# Designing a minibinder against a hydrogenase maturation protease

The target is a hydrogenase maturation protease from Pseudomonadota.

Target sequence: MPLPPVLVLACGNPSRGDDALGPLLLERLQNWLDGAGLAAGFELIGDFQLQIEHALDLVGRHLVLFIDAGEQTAAPYVFRQARAAGAGAASPSTHALSPEAVLAVLPRIDHEAPPPAFVLCVRGESFALGEGLSAAASSHADAAFELLQFLCRAAERDVWLTRLGAGE

Starting binder sequence: MSEARRAIFDELLSRLRRFRPESREEERELRRARRAGPPDAFPRGLRLLGRRRRRLGSRRLRALAS

Computed backbone of the complex, before any changes:
Amino acid sequence: MPLPPVLVLACGNPSRGDDALGPLLLERLQNWLDGAGLAAGFELIGDFQLQIEHALDLVGRHLVLFIDAGEQTAAPYVFRQARAAGAGAASPSTHALSPEAVLAVLPRIDHEAPPPAFVLCVRGESFALGEGLSAAASSHADAAFELLQFLCRAAERDVWLTRLGAGE
Amino acid sequence: MSEARRAIFDELLSRLRRFRPESREEERELRRARRAGPPDAFPRGLRLLGRRRRRLGSRRLRALAS
């Protein structure tokens, strides 16, 4: 099987309220890609949080999209570009690596430039253990999913760059 | 070496110290990663972690969705 050119990597713990946004969107996206006949171009990966070895999944990709949820994120979501390494990205001793930190690993394992990478961070209201998805988060997910459908219909860096700042 | 690169390397080392091999192949690869010189140690350790995670990745996704 050829390597799908687009990687979508979503993080979140569905047992912690709105932290389910990432896994939820990933599942919805998989179902939609299958129905739209687009699935072959995409690999979808989920985890509770980013790990250092996720850098291996970035090798050879044309585009990368990270999806997560954030309490500090402007509603309904923020769509931004990620670049390798910054001071805040350099704290992999925490359990929650940033997309920037994962991108910074690539030069240690690959000679090619990192792929263009983007972050979709969806506003969540409450992240308490045992809670379901809040009504607000459900609304934010619907808006974010509309962006996901647009991005995946036209999976090109220059198209995705035109959508930076969407949702704000 | 920047703070960012030291932190990444320290994270890998922490993960390898905690790694419990579950097969002879994982034992071999862990030993090779620990014995490798600087240019190879990081990629070998990272690949070992990556192989374990890929084996678990589909199962973890299903557990997250339930």
């Amino acid at each position: 099987m050829p390597l799908p050119p687009v990687l979508v990597l979503a993080c979140g713990n569905p047992s912690r309220g709105d932290d389910a946004l990432g896994p939820l969107l990933l599942e919805r996206l998989q179902n939609w890609l299958d129905g739209a006949g687009l699935a072959a171009g995409f690999e979808l990966i989920g985890d509770f949080q980013l790990q250092i070895e996720h850098a291996l999944d970035l090798v050879g990709r044309h585009l990368v999209l990270f999806i997560d949820a954030g309490e500090q994120t402007a509603a309904p979501y923020v769509f931004r570009q990620a670049r390798a390494a910054g001071a805040g990205a350099a704290s992999p001793s925490t359990h929650a690596l940033s997309p920037e930190a994962v991108l910074a690993v690539l030069p240690r394992i690959d000679h090619e430039a990192p792929p263009p990478a983007f972050v979709l961070c969806v506003r969540g209201e409450s992240f308490a253990l045992g809670e379901g998805l809040s009504a607000a988060a459900s609304s934010h997910a619907d808006a974010a999913f509309e962006l996901l459908q647009f991005l995946c219909r036209a999976a090109e860096r220059d198209v995705w760059l035109t959508r930076l700042g969407a949702g704000e | 070496m920047s703070e960012a690169r030291r932190a990444i390397f320290d994270e890998l080392l922490s993960r390898l110290r905690r790694f419990r091999p579950e097969s002879r192949e994982e034992e071999r690869e862990l030993r090779r990663a620990r014995r490798a010189g600087p240019p190879d140690a990081f990629p070998r350790g990272l690949r070992l972690l990556g192989r374990r995670r890929r084996r678990l990745g589909s199962r973890r996704l299903r557990a997250l969705a339930s």

All structures and binding effects here are model predictions, so experiments might show something different.

## Contacts along the first and third helices

What happens when the binder's isoleucine 8 changes to glutamine and arginine 60 to phenylalanine? Ile8, in the first helix, rests against target Ile52, Ala104 and Val105, while Arg60, in the third, forms a salt bridge with target Asp47.

The pair is predicted to stabilize the complex greatly, and this variant becomes the current lead. Gln8 stays against target Val105 and hydrogen-bonds to Arg108 and the backbone of Ala104. Phe60 spreads over target Pro14, Pro23, Gly46, Asp47 and Phe48. Elsewhere, binder Arg5 gains a backbone hydrogen bond with target Arg108, and binder Arg53 switches its salt bridge from target Asp57 to Glu53. An amide plausibly suits the polar groups near position 8, and a ring the broad patch near position 60, but their shares cannot be separated.

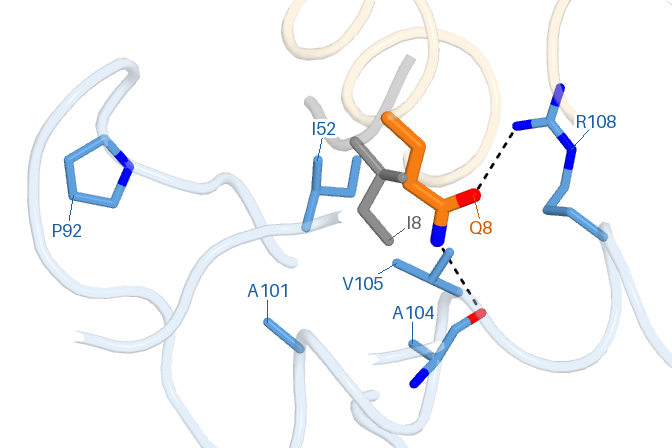
Isoleucine 8 to glutamine, with the old side chain in gray, the new one in orange, and target residues including Ala104, Val105 and Arg108 in blue. The close-ups each come from a single predicted structure, whose polar contacts are dashed; the text counts only contacts that most of the models share.

How does the lead respond to phenylalanine 9 to asparagine with alanine 63 to arginine? Phe9 only grazes target Arg108, and Ala63, late in the third helix, has no lasting target contact.

A large destabilization is predicted, and the binder can no longer be placed reliably. The old contacts do not explain this. Asparagine favors helices poorly, so the binder's own fold may suffer.

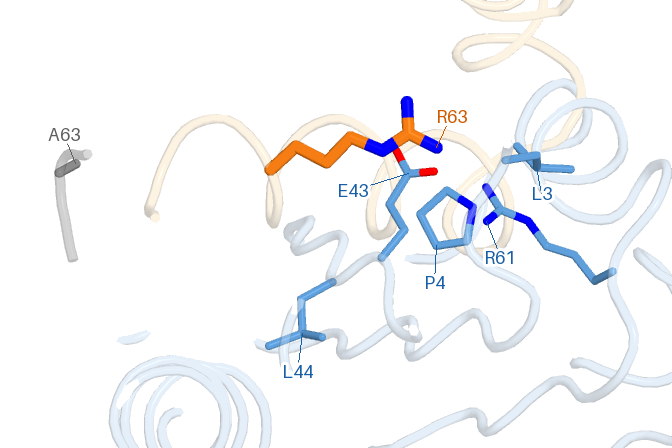
Alanine 63 to arginine, overlaid on the earlier pose, near target Glu43, Leu44 and Arg61.

What about leucine 46 to phenylalanine with leucine 64 to glutamine? Both sit in the third helix, Leu46 against target Ile52, Glu53, Leu56 and Ile109, and Leu64 against target Pro14 and Pro23.

These mutations are predicted to destabilize the complex severely, leaving no trustworthy pose. A ring may crowd the space that Leu46 fills, or polar glutamine may cover the prolines poorly.

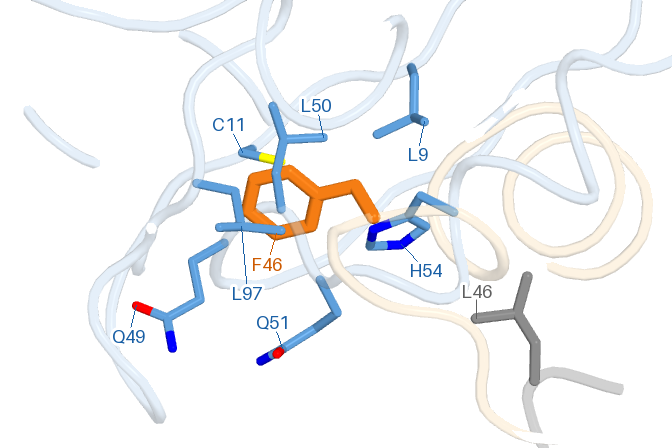
Leucine 46 to phenylalanine, overlaid on the earlier pose, with target Leu50, Gln51 and His54.

Suppose phenylalanine 9 goes to asparagine, arginine 15 to lysine and arginine 47 to histidine. What follows? Phe9 brushes target Arg108, Arg15 hydrogen-bonds to target Gln51 and pairs with Glu53, and Arg47 lies against target Leu56.

The complex is predicted to be far less stable, and its arrangement is uncertain. Lysine keeps the positive charge at position 15, whereas Asn9 recurs from another destabilizing variant, making it a suspect without isolating it.

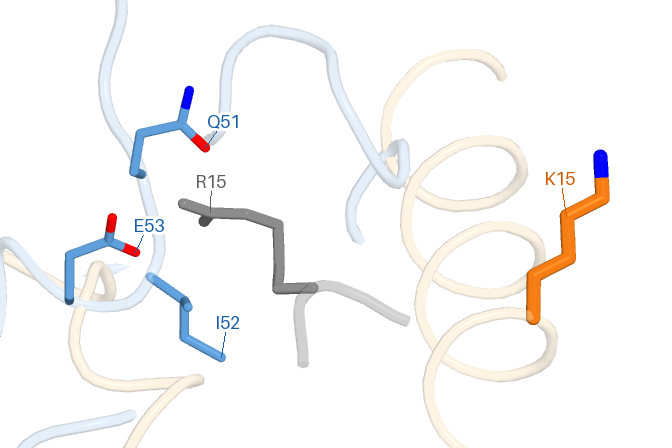
Arginine 15 to lysine, overlaid on the earlier pose, beside target Gln51, Ile52 and Glu53.

What comes of glutamine 8 to alanine, arginine 54 to leucine and phenylalanine 60 to tyrosine? Gln8 hydrogen-bonds to target Ala104 and Arg108, and Phe60 covers the target patch around Pro14 and Phe48. Arg54 forms salt bridges with target Glu43 and Asp57, though it lies near the like-charged target Arg61.

Together they are predicted to destabilize the complex sharply, and no dependable pose emerges. Alanine cannot make side-chain hydrogen bonds, leucine cannot make salt bridges, and tyrosine brings a hydroxyl to a largely nonpolar patch. Any of these could contribute.

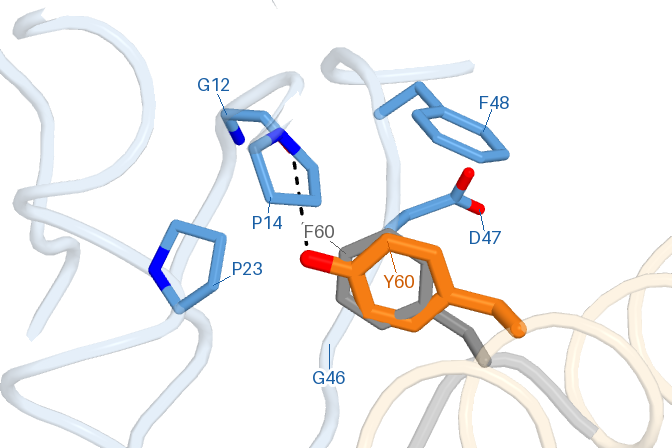
Phenylalanine 60 to tyrosine among target Pro14, Pro23, Asp47 and Phe48.

How do glutamine 8 to leucine and phenylalanine 60 to arginine compare with the current lead? Gln8 bonds to target Ala104 and Arg108, while Phe60 lies across target Pro14, Pro23 and Phe48.

The prediction is a much less stable complex, with the binder shifted. Leu8 contacts target Ile52, Ala104 and Val105 without hydrogen bonds, and Arg60 scarcely reaches target Asp47. Binder Arg5 loses its bond to target Arg108, and Leu64 leaves target Pro23. This nearly restores the starting chemistry, which supports the value of Gln8 and Phe60 as a pair.

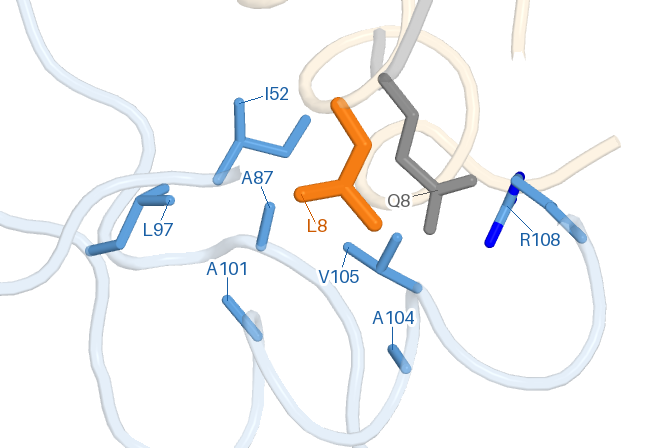
Glutamine 8 to leucine near target Ile52, Ala104, Val105 and Arg108.

## Around the target's Ile52 and Glu53

What is the effect of leucine 46 to isoleucine with arginine 53 to lysine? Leu46 nestles against target Ile52, Glu53, Leu56 and Ile109. Arg53, in the same helix, pairs with target Asp47 and Glu53 and leans on His54.

Conservative as they look, the mutations are predicted to destabilize the complex heavily, with no clear placement of the binder. Shape may matter here: isoleucine branches closer to the backbone than leucine, and lysine lacks arginine's flat guanidinium group.

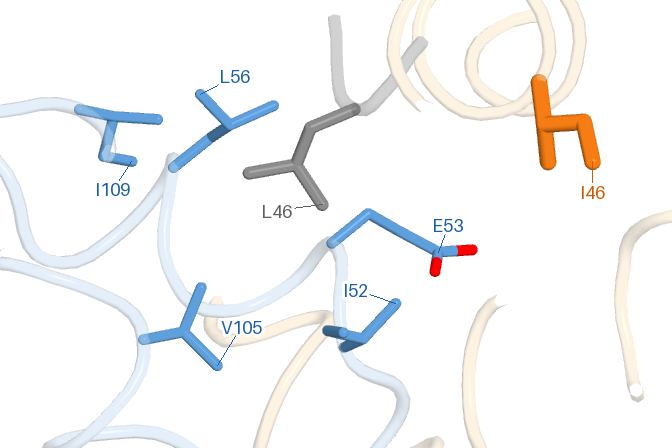
Leucine 46 to isoleucine, overlaid on the earlier pose, with target Ile52, Leu56 and Ile109.

Where do alanine 4 to serine and arginine 15 to leucine leave the design? In the first helix, Ala4 just skims target Ala87, and Arg15 engages target Gln51 and Glu53.

This variant is predicted to destabilize the complex greatly, and its pose is unreliable. Leucine can supply neither the hydrogen bond nor the salt bridge of Arg15, which seems a likelier cause than the small change at position 4.

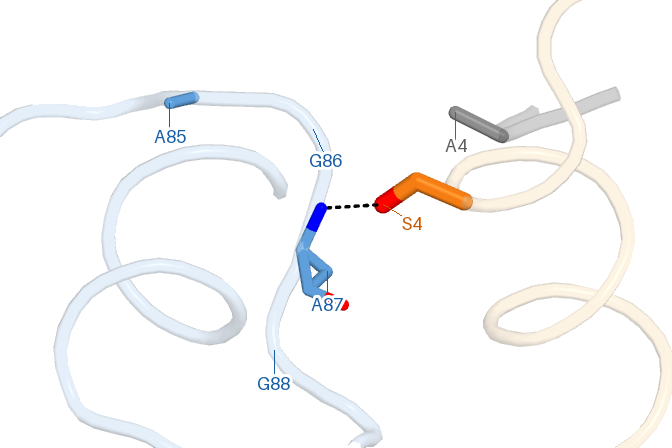
Alanine 4 to serine beside the target stretch from Ala85 to Gly88.

What if phenylalanine 42 goes to methionine, leucine 49 to arginine and arginine 53 to glutamate? Along the third helix, Phe42 presses on target Ile52, Val105 and Arg108, Leu49 touches target Glu53, and Arg53 pairs with target Asp47 and Glu53.

A steep loss of stability is predicted, with no credible pose. Glutamate would put a negative charge beside the target's carboxylates, so repulsion is plausible. Losing the Phe42 ring or the Leu49 contact may also matter.

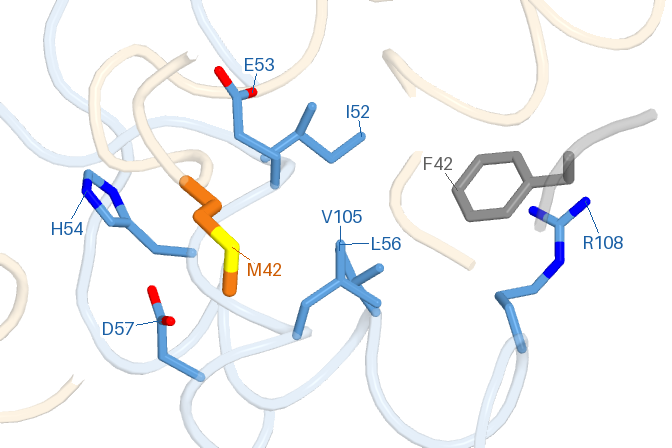
Phenylalanine 42 to methionine, overlaid on the earlier pose, near target Ile52, Val105 and Arg108.

How does proline 43 to tryptophan fare alongside arginine 53 to threonine? Pro43 makes only glancing contact with target Ile109, while Arg53 reaches target Asp47, Glu53 and His54.

The two are predicted to destabilize the complex strongly, leaving the binder's position unresolved. Threonine is short and uncharged, so it cannot replace the salt bridges, and tryptophan may be too bulky for its site.

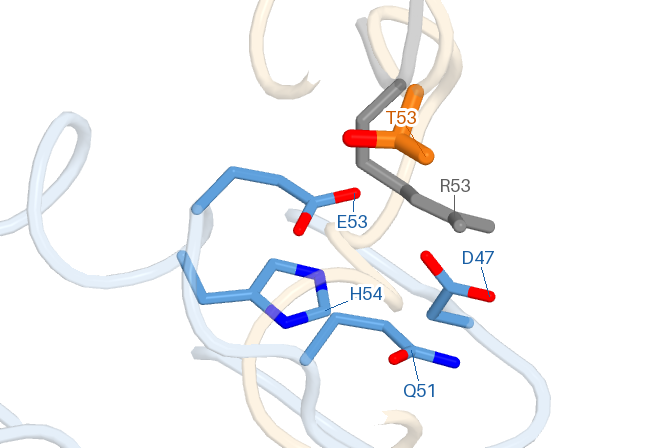
Arginine 53 to threonine, overlaid on the earlier pose, facing target Asp47, Glu53 and His54.

What results from glutamate 3 to asparagine, arginine 5 to leucine and arginine 53 to lysine? Glu3 has no regular partner on the target. Arg5 lies against target Arg108, with a backbone hydrogen bond despite their like charges, and Arg53 meets target Asp47, Glu53 and His54.

Again the predicted destabilization is large. Asn3 stays clear of the target, and Leu5 hardly meets target Arg108. Lys53 keeps the salt bridges but loses target His54. Binder Gln8 gives up its hydrogen bonds and gains contact with target Ile52 and Leu97. Preserving charge at position 53 is thus not enough in this combination, perhaps because the first helix loses its polar attachments.

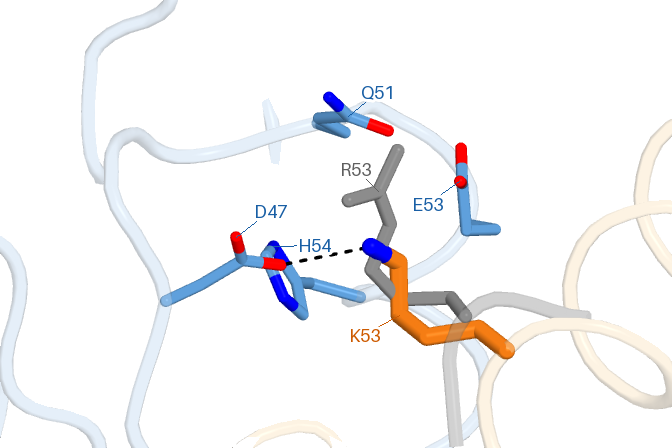
Arginine 53 to lysine with target Asp47, Gln51, Glu53 and His54.

What do glutamine 8 to leucine, arginine 53 to tyrosine and phenylalanine 60 to tyrosine do together? Gln8 bonds to target Ala104 and Arg108, Arg53 pairs with target Asp47 and Glu53, and Phe60 covers the patch by target Phe48.

They are predicted to leave the complex far less stable, without a convincing pose. The likely cost is the simultaneous loss of hydrogen bonding at position 8 and charge at position 53, so little can be concluded about Tyr60 itself.

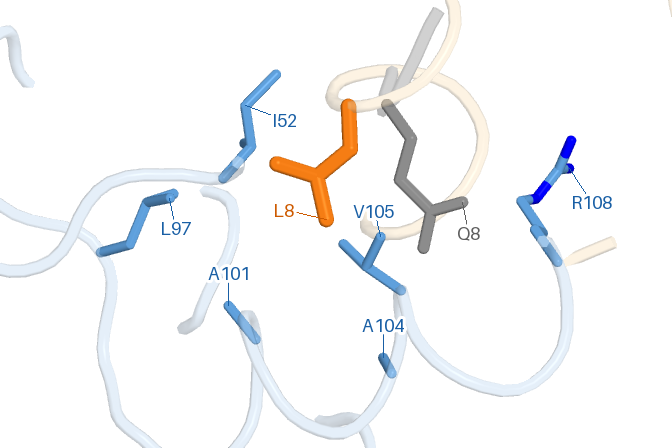
Glutamine 8 to leucine among target Ile52, Leu97, Val105 and Arg108.

## The face of the first helix

What changes with leucine 12 to valine, arginine 15 to lysine and arginine 31 to glutamate? Arg15 engages target Gln51 and Glu53. Neither Leu12 nor Arg31, which is in the second helix, consistently touches the target.

This combination is predicted to stabilize the complex, and all three mutations pass into the current lead. Val12 now contacts target Ile52, as does Gln8, and binder Arg53 adds contact with target Gln51. Lys15 preserves the hydrogen bond and salt bridge, so lysine is acceptable there, while Glu31 stays off the interface. Closer packing around target Ile52 may explain the gain, although no mutation is isolated.

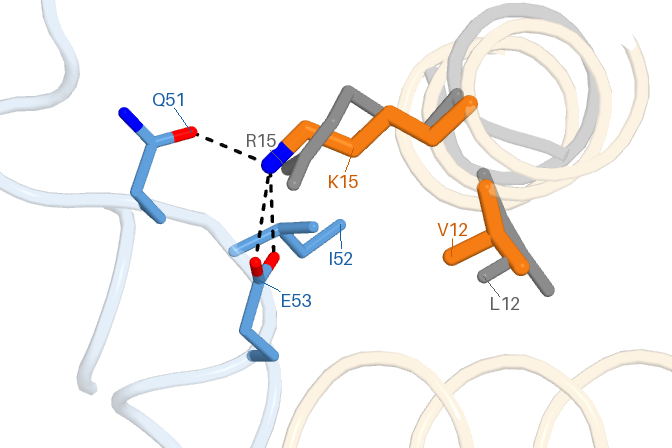
Arginine 15 to lysine and leucine 12 to valine beside target Gln51, Ile52 and Glu53.

How does this lead take alanine 7 to phenylalanine, phenylalanine 9 to asparagine and alanine 63 to arginine? Neither alanine has a persistent target contact, and Phe9 only brushes target Arg108.

Predicted stability falls sharply, and the pose becomes uncertain. Direct contacts offer little explanation, but the result resembles those of the earlier variants carrying Asn9.

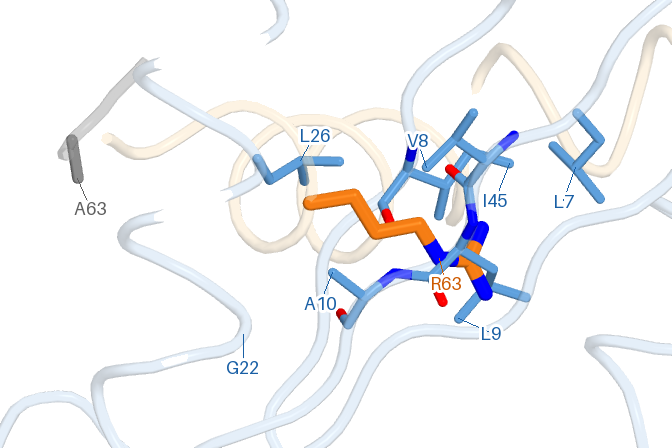
Alanine 63 to arginine, overlaid on the earlier pose, near target Gly22, Leu26 and Ile45.

What about alanine 4 to methionine, glutamine 8 to phenylalanine and phenylalanine 60 to leucine? Ala4 skims target Ala87. Gln8 touches target Ile52 and Val105 and bonds to Ala104 and Arg108, while Phe60 spans the target from Pro14 and Pro23 to Phe48.

The set is predicted to destabilize the complex substantially. Met4 settles on target Ala87, and Phe8 on target Ile52, Ala104 and Val105, but the Gln8 and Arg5 hydrogen bonds disappear. Leu60 retains only target Phe48. Extra nonpolar bulk in the first helix apparently cannot offset these losses.

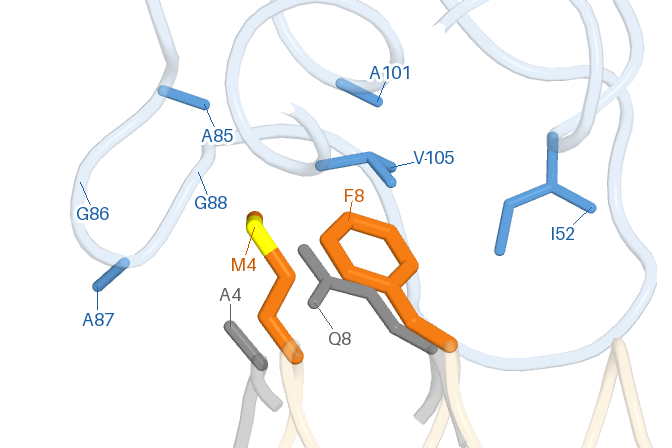
Glutamine 8 to phenylalanine and alanine 4 to methionine near target Ile52, Ala87 and Val105.

## The margins of the interface

What follows from arginine 47 to histidine with alanine 63 to arginine? In the current lead, Arg47 only grazes target Leu56, and Ala63 has no steady partner on the target.

The pair is predicted to destabilize the complex, though less drastically than the variants above. His47 rests on target Leu56, Arg63 finds no lasting contact, and binder Arg53 loses touch with target His54. That loss may contribute. The milder result suggests that neither mutation alone explains the severe effects seen in combination with Asn9.

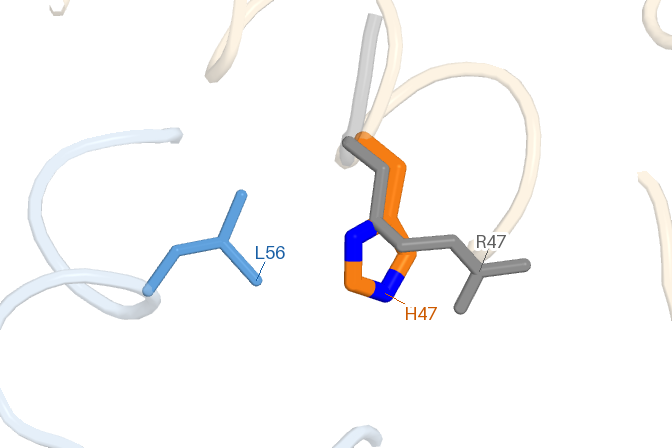
Arginine 47 to histidine next to target Leu56.

What happens with just alanine 7 to phenylalanine and phenylalanine 9 to asparagine? Ala7 has no regular target contact, and Phe9 lightly touches target Arg108.

A large destabilization is predicted, with no reliable pose, so Arg63 is not needed for this effect. Every variant carrying Asn9 behaves this way. Phe9 may support the binder's fold, although it is never changed alone.

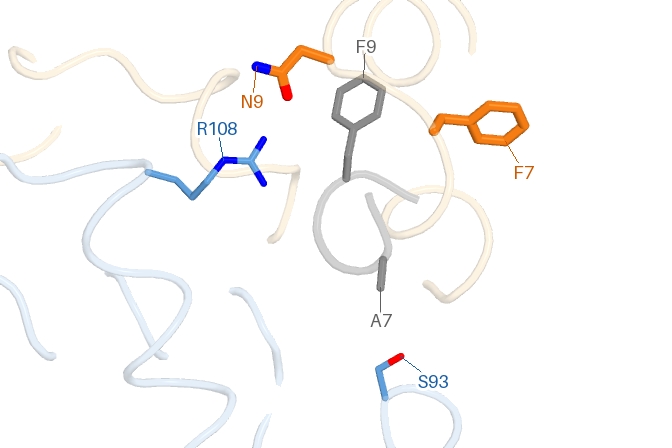
Alanine 7 to phenylalanine and phenylalanine 9 to asparagine, overlaid on the earlier pose, with target Ser93 and Arg108.

How about arginine 34 to alanine with proline 39 to glutamate? Arg34, in the second helix, and Pro39, at the start of the third, have no sustained target contacts.

The predicted stability of the complex is essentially unchanged, and the current lead stays. Neither new residue engages the target, which probably explains the tolerance.

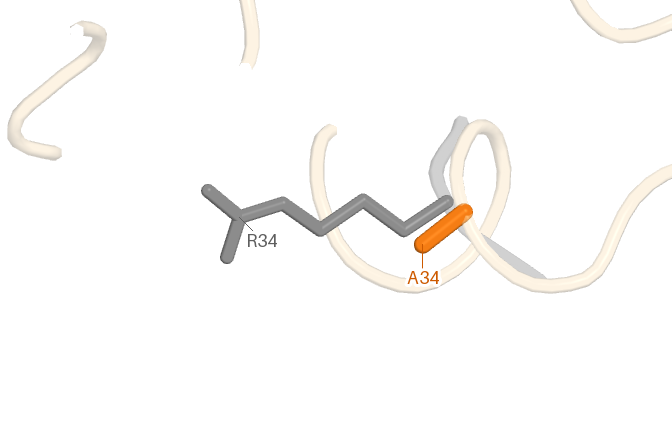
Arginine 34 to alanine, with no target residue close enough to be drawn.

What is the effect of glutamate 11 to valine, arginine 47 to histidine and leucine 64 to glycine? Glu11 lies against target Ile52, Arg47 brushes target Leu56, and Leu64 covers target Pro14 and Pro23.

These mutations are predicted to destabilize the complex greatly, and the binder has no well-defined position. Glycine removes the side chain that covers the prolines and may loosen the helix, though the other mutations could share the blame.

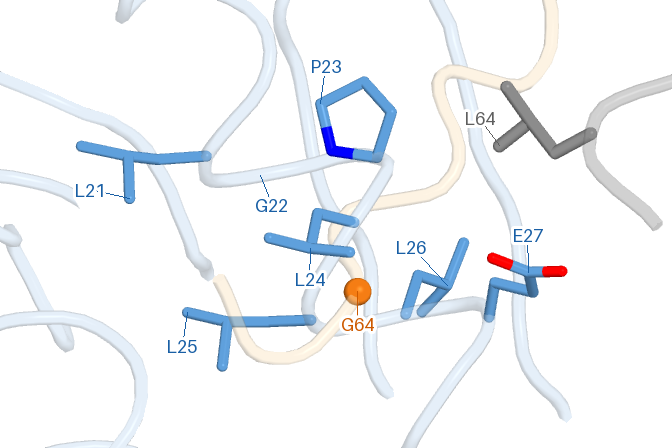
Leucine 64 to glycine, overlaid on the earlier pose, near target Gly22, Pro23 and Leu26.

## The interface as a whole

The best design carries isoleucine 8 to glutamine, leucine 12 to valine, arginine 15 to lysine, arginine 31 to glutamate and arginine 60 to phenylalanine. It is predicted to form a far more stable complex than the starting binder, with a confidently modelled interface.

Final binder sequence: MSEARRAQFDEVLSKLRRFRPESREEERELERARRAGPPDAFPRGLRLLGRRRRRLGSRFLRALAS

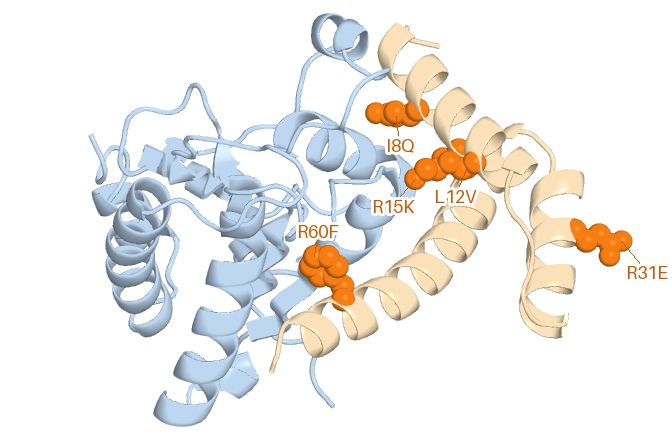
The whole final complex, with the target in pale blue, the binder in pale orange and the side chains that differ from the start as orange spheres.

The predictions favor nonpolar coverage of two target surfaces. Around target Ile52, Leu56, Val105 and Ile109, it comes from binder Val12, Phe42 and Leu46. Around target Pro14, Pro23, Leu26 and Phe48, it comes from the Phe60 ring together with Leu61 and Leu64.

They also favor specific polar partners: glutamine at binder position 8 for target Arg108 and the Ala104 backbone, with Arg5 alongside, and lysine or arginine at 15 for target Gln51 and Glu53. Binder Arg53 serves target Asp47 and Glu53, and binder Arg54 serves target Glu43 and Asp57.

Because the mutations come in groups, the cautions are inferences. The predictions argue against a nonpolar residue at binder position 8, removing positive charge at 15, 53 or 54, asparagine at 9, and replacing Leu46, Arg53, Phe60 or Leu64, even with similar side chains. Positions 31, 34 and 39, away from the target, appear to leave the most freedom.